Side-Chain Changes in a Minibinder Against a DUF6922 Protein

The starting design was a helical minibinder of 69 residues that laid its first helix against a mostly helical surface of a bacterial DUF6922 domain-containing protein. Nothing described here was measured; every structure and every effect on binding was predicted.

Target sequence: MSNNNEILQQLSKHLFWDVDISEVDVEKHVRFIVERVVTRGNLNDFKLLLKTYTKKMIAQNVVKIRSLDKKTINFLSIYFDIDKKDFRCYS

Starting binder sequence: QEEEEEEEEDFSDMEVELLIELFKEKVLKSGNSKGVKIFRKIIKEFRKGDSSRDKIVRKFIRNLRKLSQ

Folding the sequences together gives this model.
Amino acid sequence: MSNNNEILQQLSKHLFWDVDISEVDVEKHVRFIVERVVTRGNLNDFKLLLKTYTKKMIAQNVVKIRSLDKKTINFLSIYFDIDKKDFRCYS
Amino acid sequence: QEEEEEEEEDFSDMEVELLIELFKEKVLKSGNSKGVKIFRKIIKEFRKGDSSRDKIVRKFIRNLRKLSQ
Repeated sequence: MSNNNEILQQLSKHLFWDVDISEVDVEKHVRFIVERVVTRGNLNDFKLLLKTYTKKMIAQNVVKIRSLDKKTINFLSIYFDIDKKDFRCYS
Repeated sequence: QEEEEEEEEDFSDMEVELLIELFKEKVLKSGNSKGVKIFRKIIKEFRKGDSSRDKIVRKFIRNLRKLSQ
């Protein structure tokens, strides 16, 4: 199996409850996967994300998420060294 | 005064683990012996359970920002 499919099989199934996982592509759907992991994932899911994408790629996608709570914004800001004002949903 | 830094919210167990690994990474890349001593002190306090997770993470965040300068 390719590395692309390996992460999808290892991620928590609840992250993709509303989609057909066979239609999800690690290279095409980066923002979707990043959003689900950072909003709903556990530690293992986050570690898998870090193995799959660079921190820069992840940072570029998390700032575009439409809805994040303040605790999540604060954590992501610190972890990826992002100015909170750069988050789309920051207010 | 540093009271305004205490307004940051609590971190989950997952977030604490990730931040500890991040600090370890930055300390090792920096080659800064002062950073290594601070990292070891913070981890020792965390493993002993003497300080709350919030205090440990706040110490880590302050030191991470200093290492990033």

On the binder's first helix, Leu18 sat among the target's Leu43, Phe46, Phe75 and Tyr79. Binder residues Glu15 and Leu19 also touched target Phe75, while binder Leu22 lay against target Tyr79. Toward one end of the helix, Met14 met the target's Asn42 and Leu43, and toward the other, Glu25 formed a salt bridge with target Lys55. The binder's Phe11, in a loop, and Ile61, on the third helix, both rested on target Ile78. Each mutant was compared with its parent, the best design up to that point.

With E15D, binding was expected to fall steeply relative to the parent. Glu15 had lain against target Phe75, whereas the mutant could not be placed reliably on the target. Aspartate keeps the charge but is one methylene shorter, so it may have offered less surface to the ring while holding its carboxylate awkwardly close to the interface. The mutation was dropped.

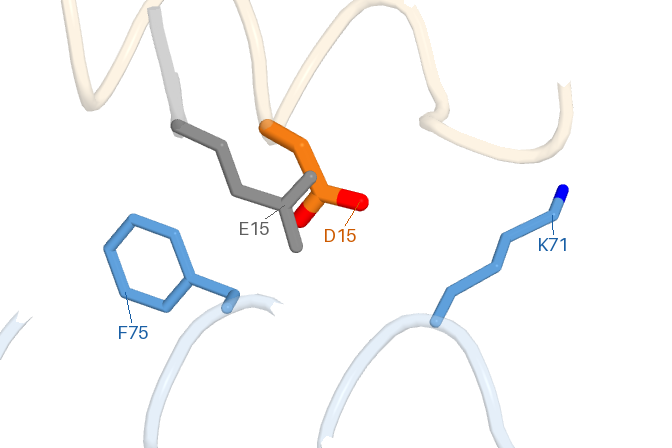
E15D beside target Lys71 and Phe75, with the old side chain in gray, the new one in orange and target residues in blue. In every panel, a dashed line is a polar contact in that particular model; a bond that most other predictions lack is treated as absent in the text.

The predicted verdict on E15Q+L18A+I61M was improved binding. Gln15 kept the contact with target Phe75 and added a hydrogen bond to target Thr72. Ala18 no longer reached the target's Leu43 but still met its Phe46, Phe75 and Tyr79, and Met61 stayed on target Ile78. Elsewhere, binder Met14 gained target Phe46 and Phe75, binder Phe11 moved from target Ile78 to Asn74, and the salt bridge to target Lys55 disappeared. A smaller residue at position 18 may have let the helix settle closer to the aromatic patch, although no single mutation could be credited. This mutant became the parent.

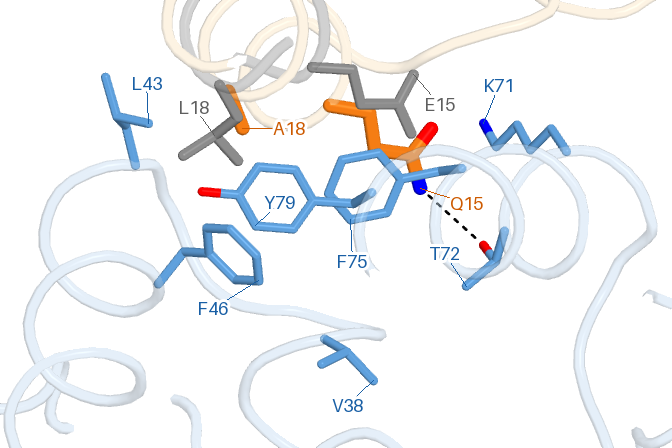
L18A and E15Q among target residues including Leu43, Phe46, Thr72, Phe75 and Tyr79.

F11W+A18R+L22Q was predicted to leave the binder holding the target far less tightly. No dependable bound arrangement emerged. In the parent, Phe11 touched target Asn74, Ala18 faced the aromatic patch and Leu22 covered target Tyr79. A long, charged arginine in the alanine's place was a plausible cause, but the bulkier tryptophan or the polar glutamine could also have contributed. The parent was retained.

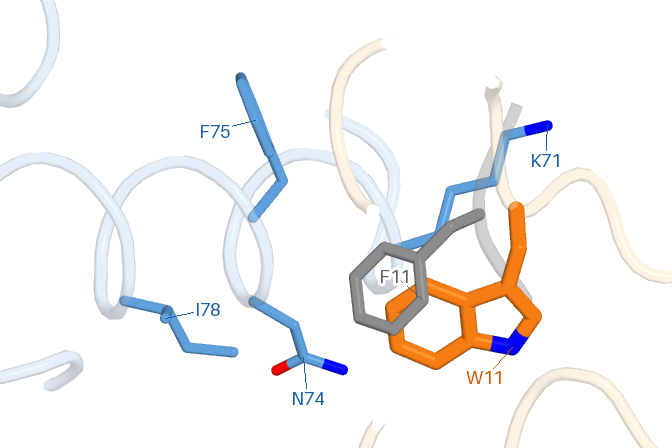
F11W laid onto the parent's pose, near target Lys71, Asn74, Phe75 and Ile78.

For M14I+A18V, computed affinity fell sharply. The parent's Met14 and Ala18 both contacted target Phe46 and Phe75, but the mutant's position on the target was uncertain. Isoleucine and valine branch at the beta carbon, and such bulk near the backbone may have held the helix away from the rings. Neither mutation was kept.

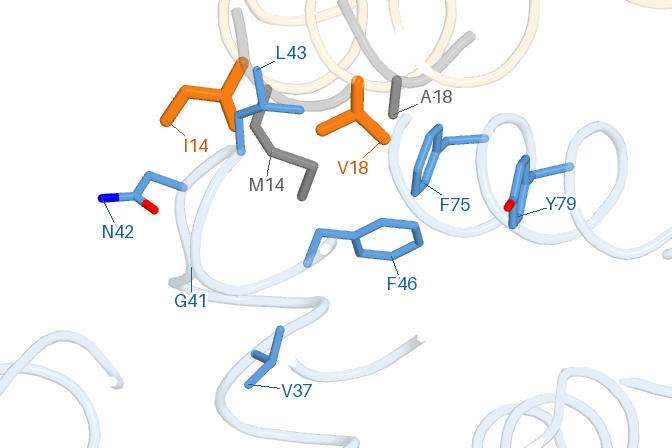
M14I and A18V with target residues including Asn42, Leu43, Phe46, Phe75 and Tyr79.

In the D10P mutant, the binder's modelled hold on the target was essentially unchanged. Proline, like aspartate, only grazed target Lys71 from the loop. Binder Phe11 lost target Asn74, while binder Met61 gained it and the binder's Leu64 and Arg65 reached target Ile78. This peripheral position apparently tolerated a stiffer backbone without profiting from it, and the parent kept Asp10.

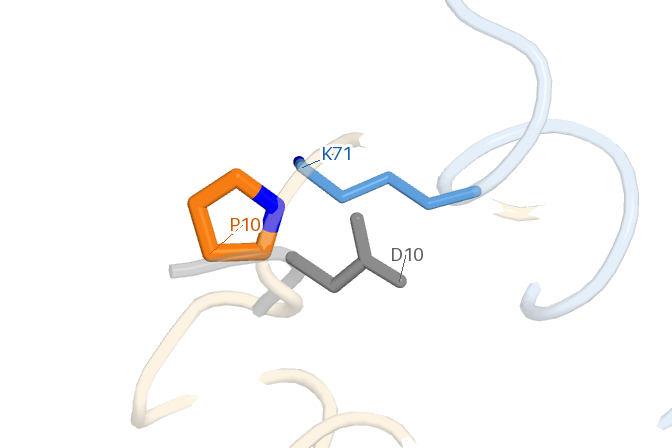
D10P near target Lys71, with the parent laid onto the mutant's pose.

Introducing F11L+Q15Y+L19W brought a large decline in predicted binding. Phe11 had touched target Asn74, Gln15 had hydrogen-bonded to target Thr72, and Leu19 had rested on the target's Phe75 and Ile78. The mutant gave no trustworthy complex for comparison. Large rings on successive helical turns may have crowded target Phe75, though this could not be separated from the loss of the glutamine amide or of the ring at position 11. The set was discarded.

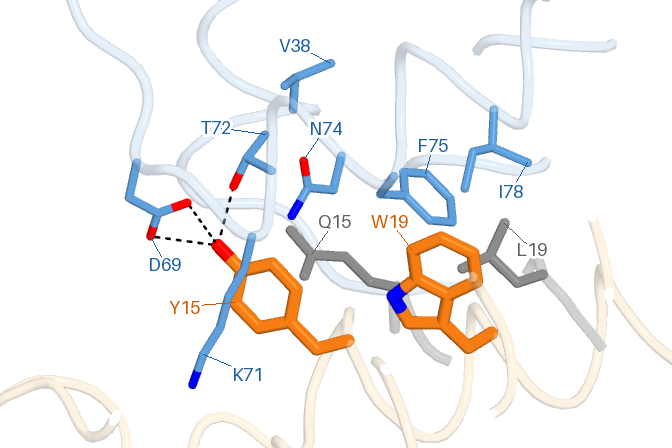
L19W and Q15Y with target residues including Thr72, Asn74, Phe75 and Ile78.

Once E9R+L19K+M61A was made, binding was expected to decrease greatly. Leu19 and Met61 had together covered target Ile78, and Glu9 had brushed target Lys71. With no reliable docking of the mutant, the explanation could only be inferred: lysine put a charge on a hydrophobic face, alanine withdrew packing surface, and arginine brought a like charge toward the target's lysine. The parent stood.

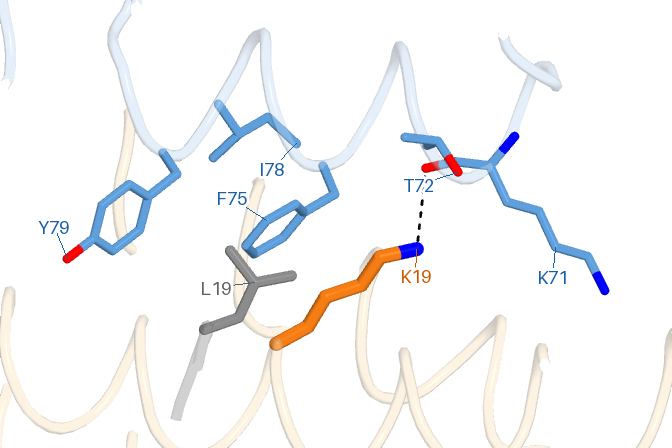
L19K near target Lys71, Thr72, Phe75, Ile78 and Tyr79.

The computed verdict on M14V+A18T+E21D was greatly reduced binding. The mutant found no convincing seat on the target. Beta-branched residues again replaced the methionine and alanine facing target Phe46 and Phe75, consistent with the crowding proposed for M14I+A18V. In addition, the parent's Glu21 formed a salt bridge with target Lys47, which a shorter aspartate might have struggled to reach. None of these mutations went forward.

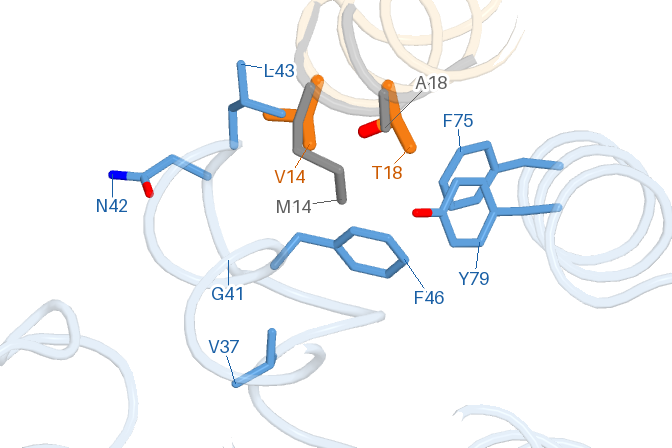
M14V and A18T beside target residues including Asn42, Leu43, Phe46, Phe75 and Tyr79.

M14I+L19M+L22E was predicted to leave the binder much more loosely attached. Its new contacts could not be established. All three original side chains had lain on the aromatic patch, Met14 on target Phe46 and Phe75, Leu19 on target Phe75, and Leu22 on target Tyr79. Isoleucine at position 14 was again a suspect, but so was the exchange of a nonpolar contact for a carboxylate at position 22. The mutant was set aside.

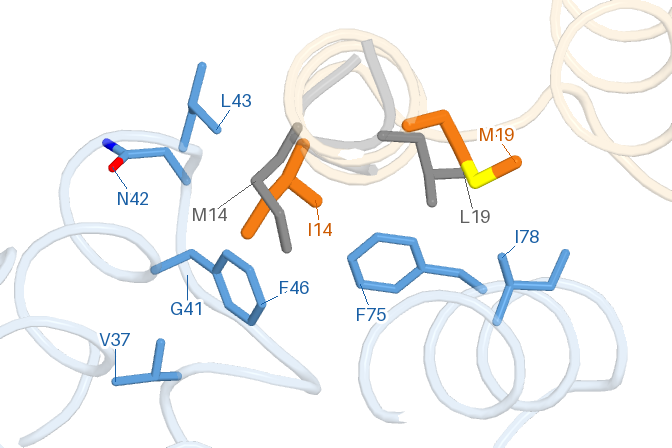
M14I and L19M with target residues including Asn42, Phe46, Phe75 and Ile78.

For Q15N+E21Q+M61Y, modelled affinity dropped far below the parent's. No bound geometry could be assigned with confidence. Asparagine may have been too short to reproduce Gln15's contacts with target Thr72 and Phe75, echoing E15D. However, neutral Gln21 also gave up the charge that paired with target Lys47, and Tyr61 put a rigid ring where flexible methionine had met target Ile78. The parent was unchanged.

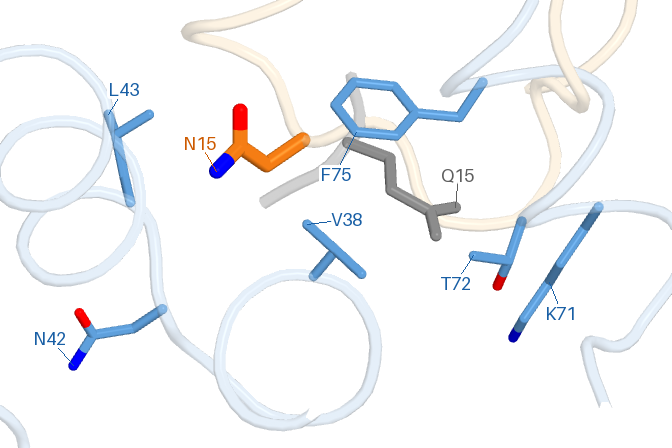
Q15N laid onto the parent's pose, with target residues including Lys71, Thr72 and Phe75.

In the F23Y mutant, the predicted grip on the target stayed about the same. Neither ring made a lasting contact with the target, which probably explained why the added hydroxyl mattered so little. Target Ile78 gained a contact with binder Arg65 and lost one with binder Leu19. Phe23 was retained.

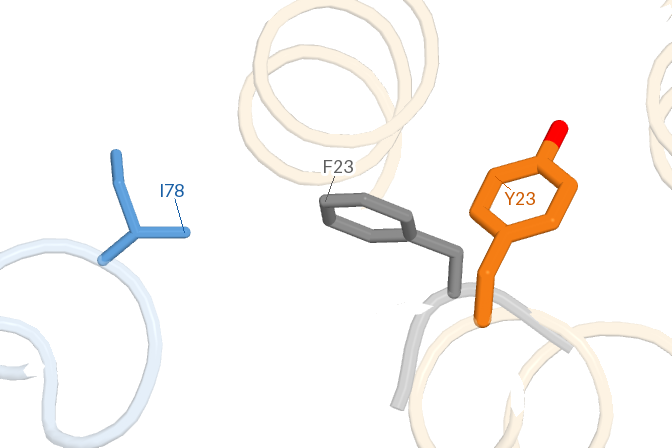
F23Y shown with target Ile78.

Introducing A18Q produced a severe decline in computed binding. Alanine had fitted against the target's Phe46, Phe75 and Tyr79, while the glutamine mutant had no well-defined placement. Here a single mutation was responsible. Because leucine had been accommodated in the starting design, size alone seemed an incomplete explanation, and the cost of burying a polar amide among aromatic rings probably contributed. Ala18 stayed.

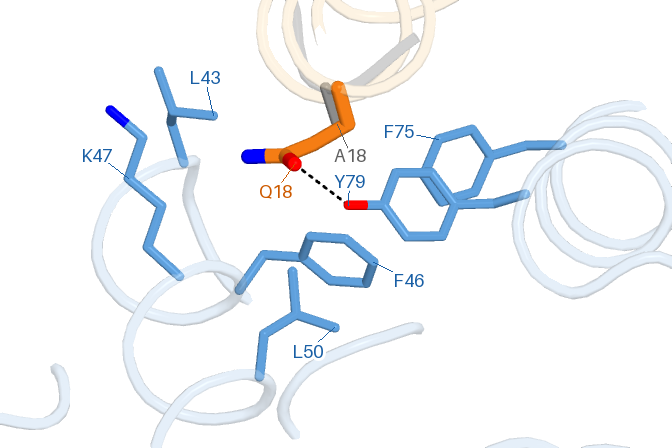
A18Q among target Leu43, Phe46, Lys47, Leu50, Phe75 and Tyr79.

With F11Y, binding was expected to increase relative to the parent. Phenylalanine had simply touched target Asn74, whereas tyrosine hydrogen-bonded to it and lay against target Lys71. That lysine also gained a backbone hydrogen bond with binder Glu9 and a packing contact with binder Asp54. Tyrosine seemed suited to this polar rim, offering a ring to the lysine's hydrocarbon chain and a hydroxyl capable of pairing with an amide. The same substitution had achieved little at position 23, where it had no steady partner. F11Y was carried forward.

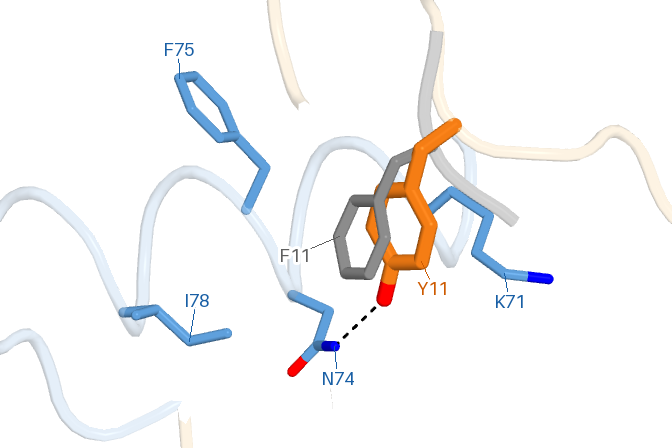
F11Y beside target Lys71, Asn74, Phe75 and Ile78.

The modelled verdict on D54N was roughly unchanged binding. Asp54 had both packed against target Lys71 and formed a salt bridge with it, but asparagine scarcely reached it. Meanwhile, binder Met61 gained target Asn74 and Phe75, and binder Leu64 gained target Ile78 as binder Leu19 lost it. Either the salt bridge was worth little, as is common near solvent, or the altered packing offset its loss. The mutation was not adopted in this round.

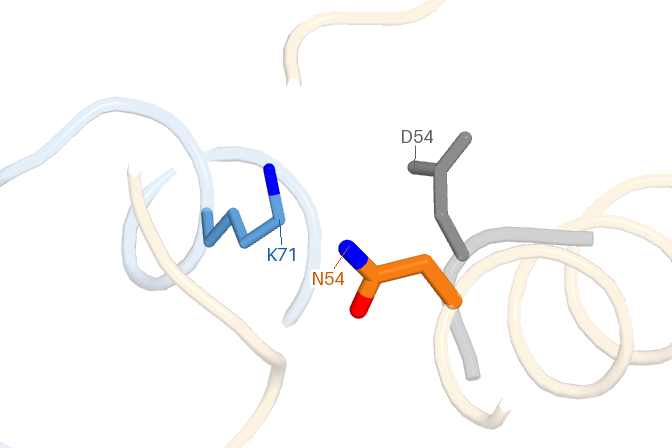
D54N next to target Lys71.

E7G+I56L was predicted to leave the binder holding the target more tightly. Neither position 7, in the loop, nor position 56, on the third helix, touched the target steadily before or after. Binder Asp54 lost its packing against target Lys71 while keeping the salt bridge. The contacts did not explain the gain. Both mutations passed into the new parent.

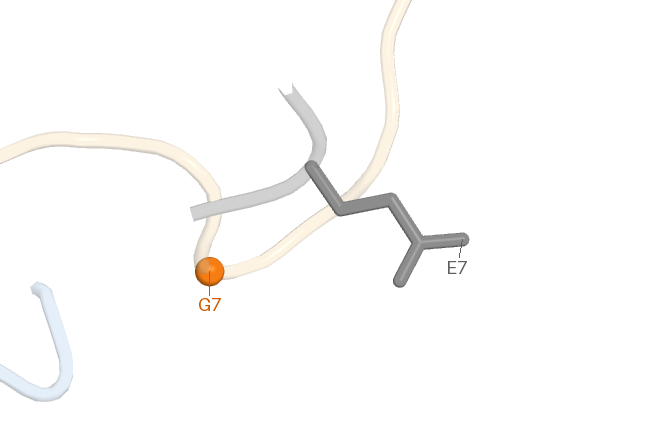
E7G with the parent laid onto the mutant's pose and no target residue close enough to be drawn.

For D10S+V16L+D54N+L64I, predicted affinity rose. Ile64 packed against target Ile78, which leucine had only skimmed. Ser10, like the aspartate before it, grazed target Lys71, Asn54 gave up the salt bridge to that residue, and position 16 remained without a steady target contact. Binder Met61 gained target Asn74 and Phe75, while binder Leu19 lost target Ile78. D54N alone had been neutral in an earlier parent despite similar contact shifts, suggesting that the other mutations or their combination mattered. All four were kept.

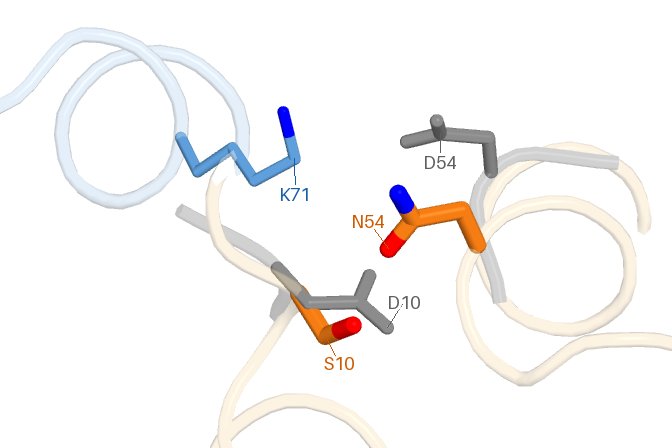
D54N and D10S shown with target Lys71.

In the E8G+K44R mutant, the binder's computed hold was about level with the parent's. Glycine removed a glancing contact between Glu8 and target Lys71, and neither lysine nor arginine at position 44, on the binder's second helix, engaged the target consistently. Little at the interface appeared to depend on either side chain, and the parent was retained.

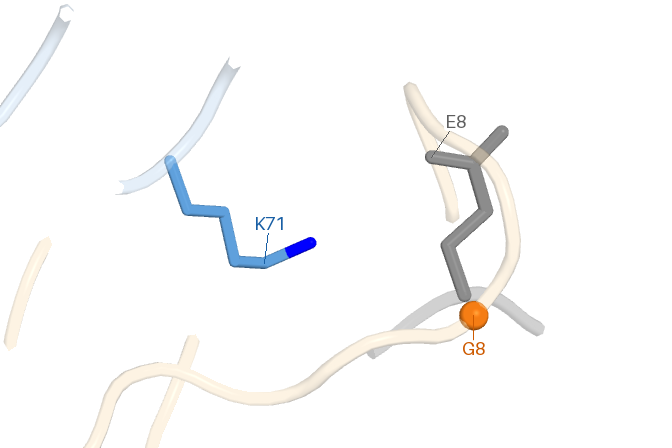
E8G near target Lys71.

The best design therefore carried E7G+D10S+F11Y+E15Q+V16L+L18A+D54N+I56L+I61M+L64I. It was predicted to bind far better than the starting design, and its interface was modelled with confidence.

Final binder sequence: QEEEEEGEESYSDMQLEALIELFKEKVLKSGNSKGVKIFRKIIKEFRKGDSSRNKLVRKFMRNIRKLSQ

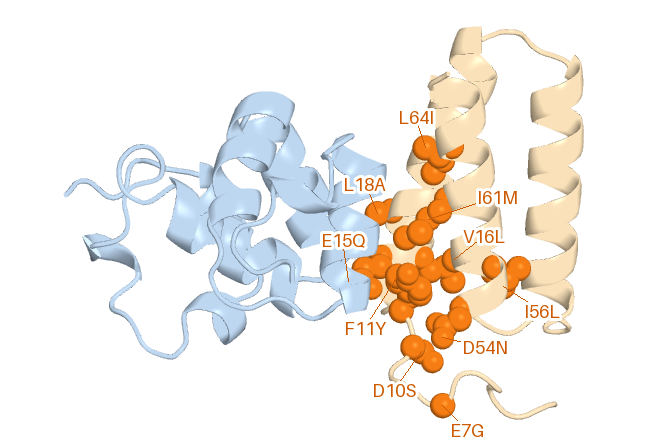
The whole final complex, with the target in pale blue, the binder in pale orange and side chains that differ from the start as orange spheres.

Overall, the predictions favored a binder helix fitted closely to the target's Phe46, Phe75 and Tyr79, with flexible, unbranched Met14, small Ala18, and nonpolar Leu19 and Leu22. On the binder's third helix, Met61 and Ile64 extended this hydrophobic surface over target Ile78. At the rim, the favored side chains were long enough to reach polar partners: Gln15 for target Thr72, Glu21 for target Lys47, and Tyr11 for target Asn74. Single mutations supported the choices at binder positions 11 and 18 and the value of length at 15, while the other preferences rested on contacts and combined mutations.

The predictions disfavored shortening position 15 or placing a long polar residue at 18. Less certainly, they argued against beta-branching at 14 and 18, large rings at 15, 19 and 61, and charges at 19 and 22. A salt bridge from binder position 54 to target Lys71 appeared dispensable, and the best design even left binder Glu9 near target Asp69 and binder Arg58 near target Lys71, both like-charge pairs. Predicted binding thus seemed to depend more on a close nonpolar fit, bordered by hydrogen bonds, than on matching every peripheral charge.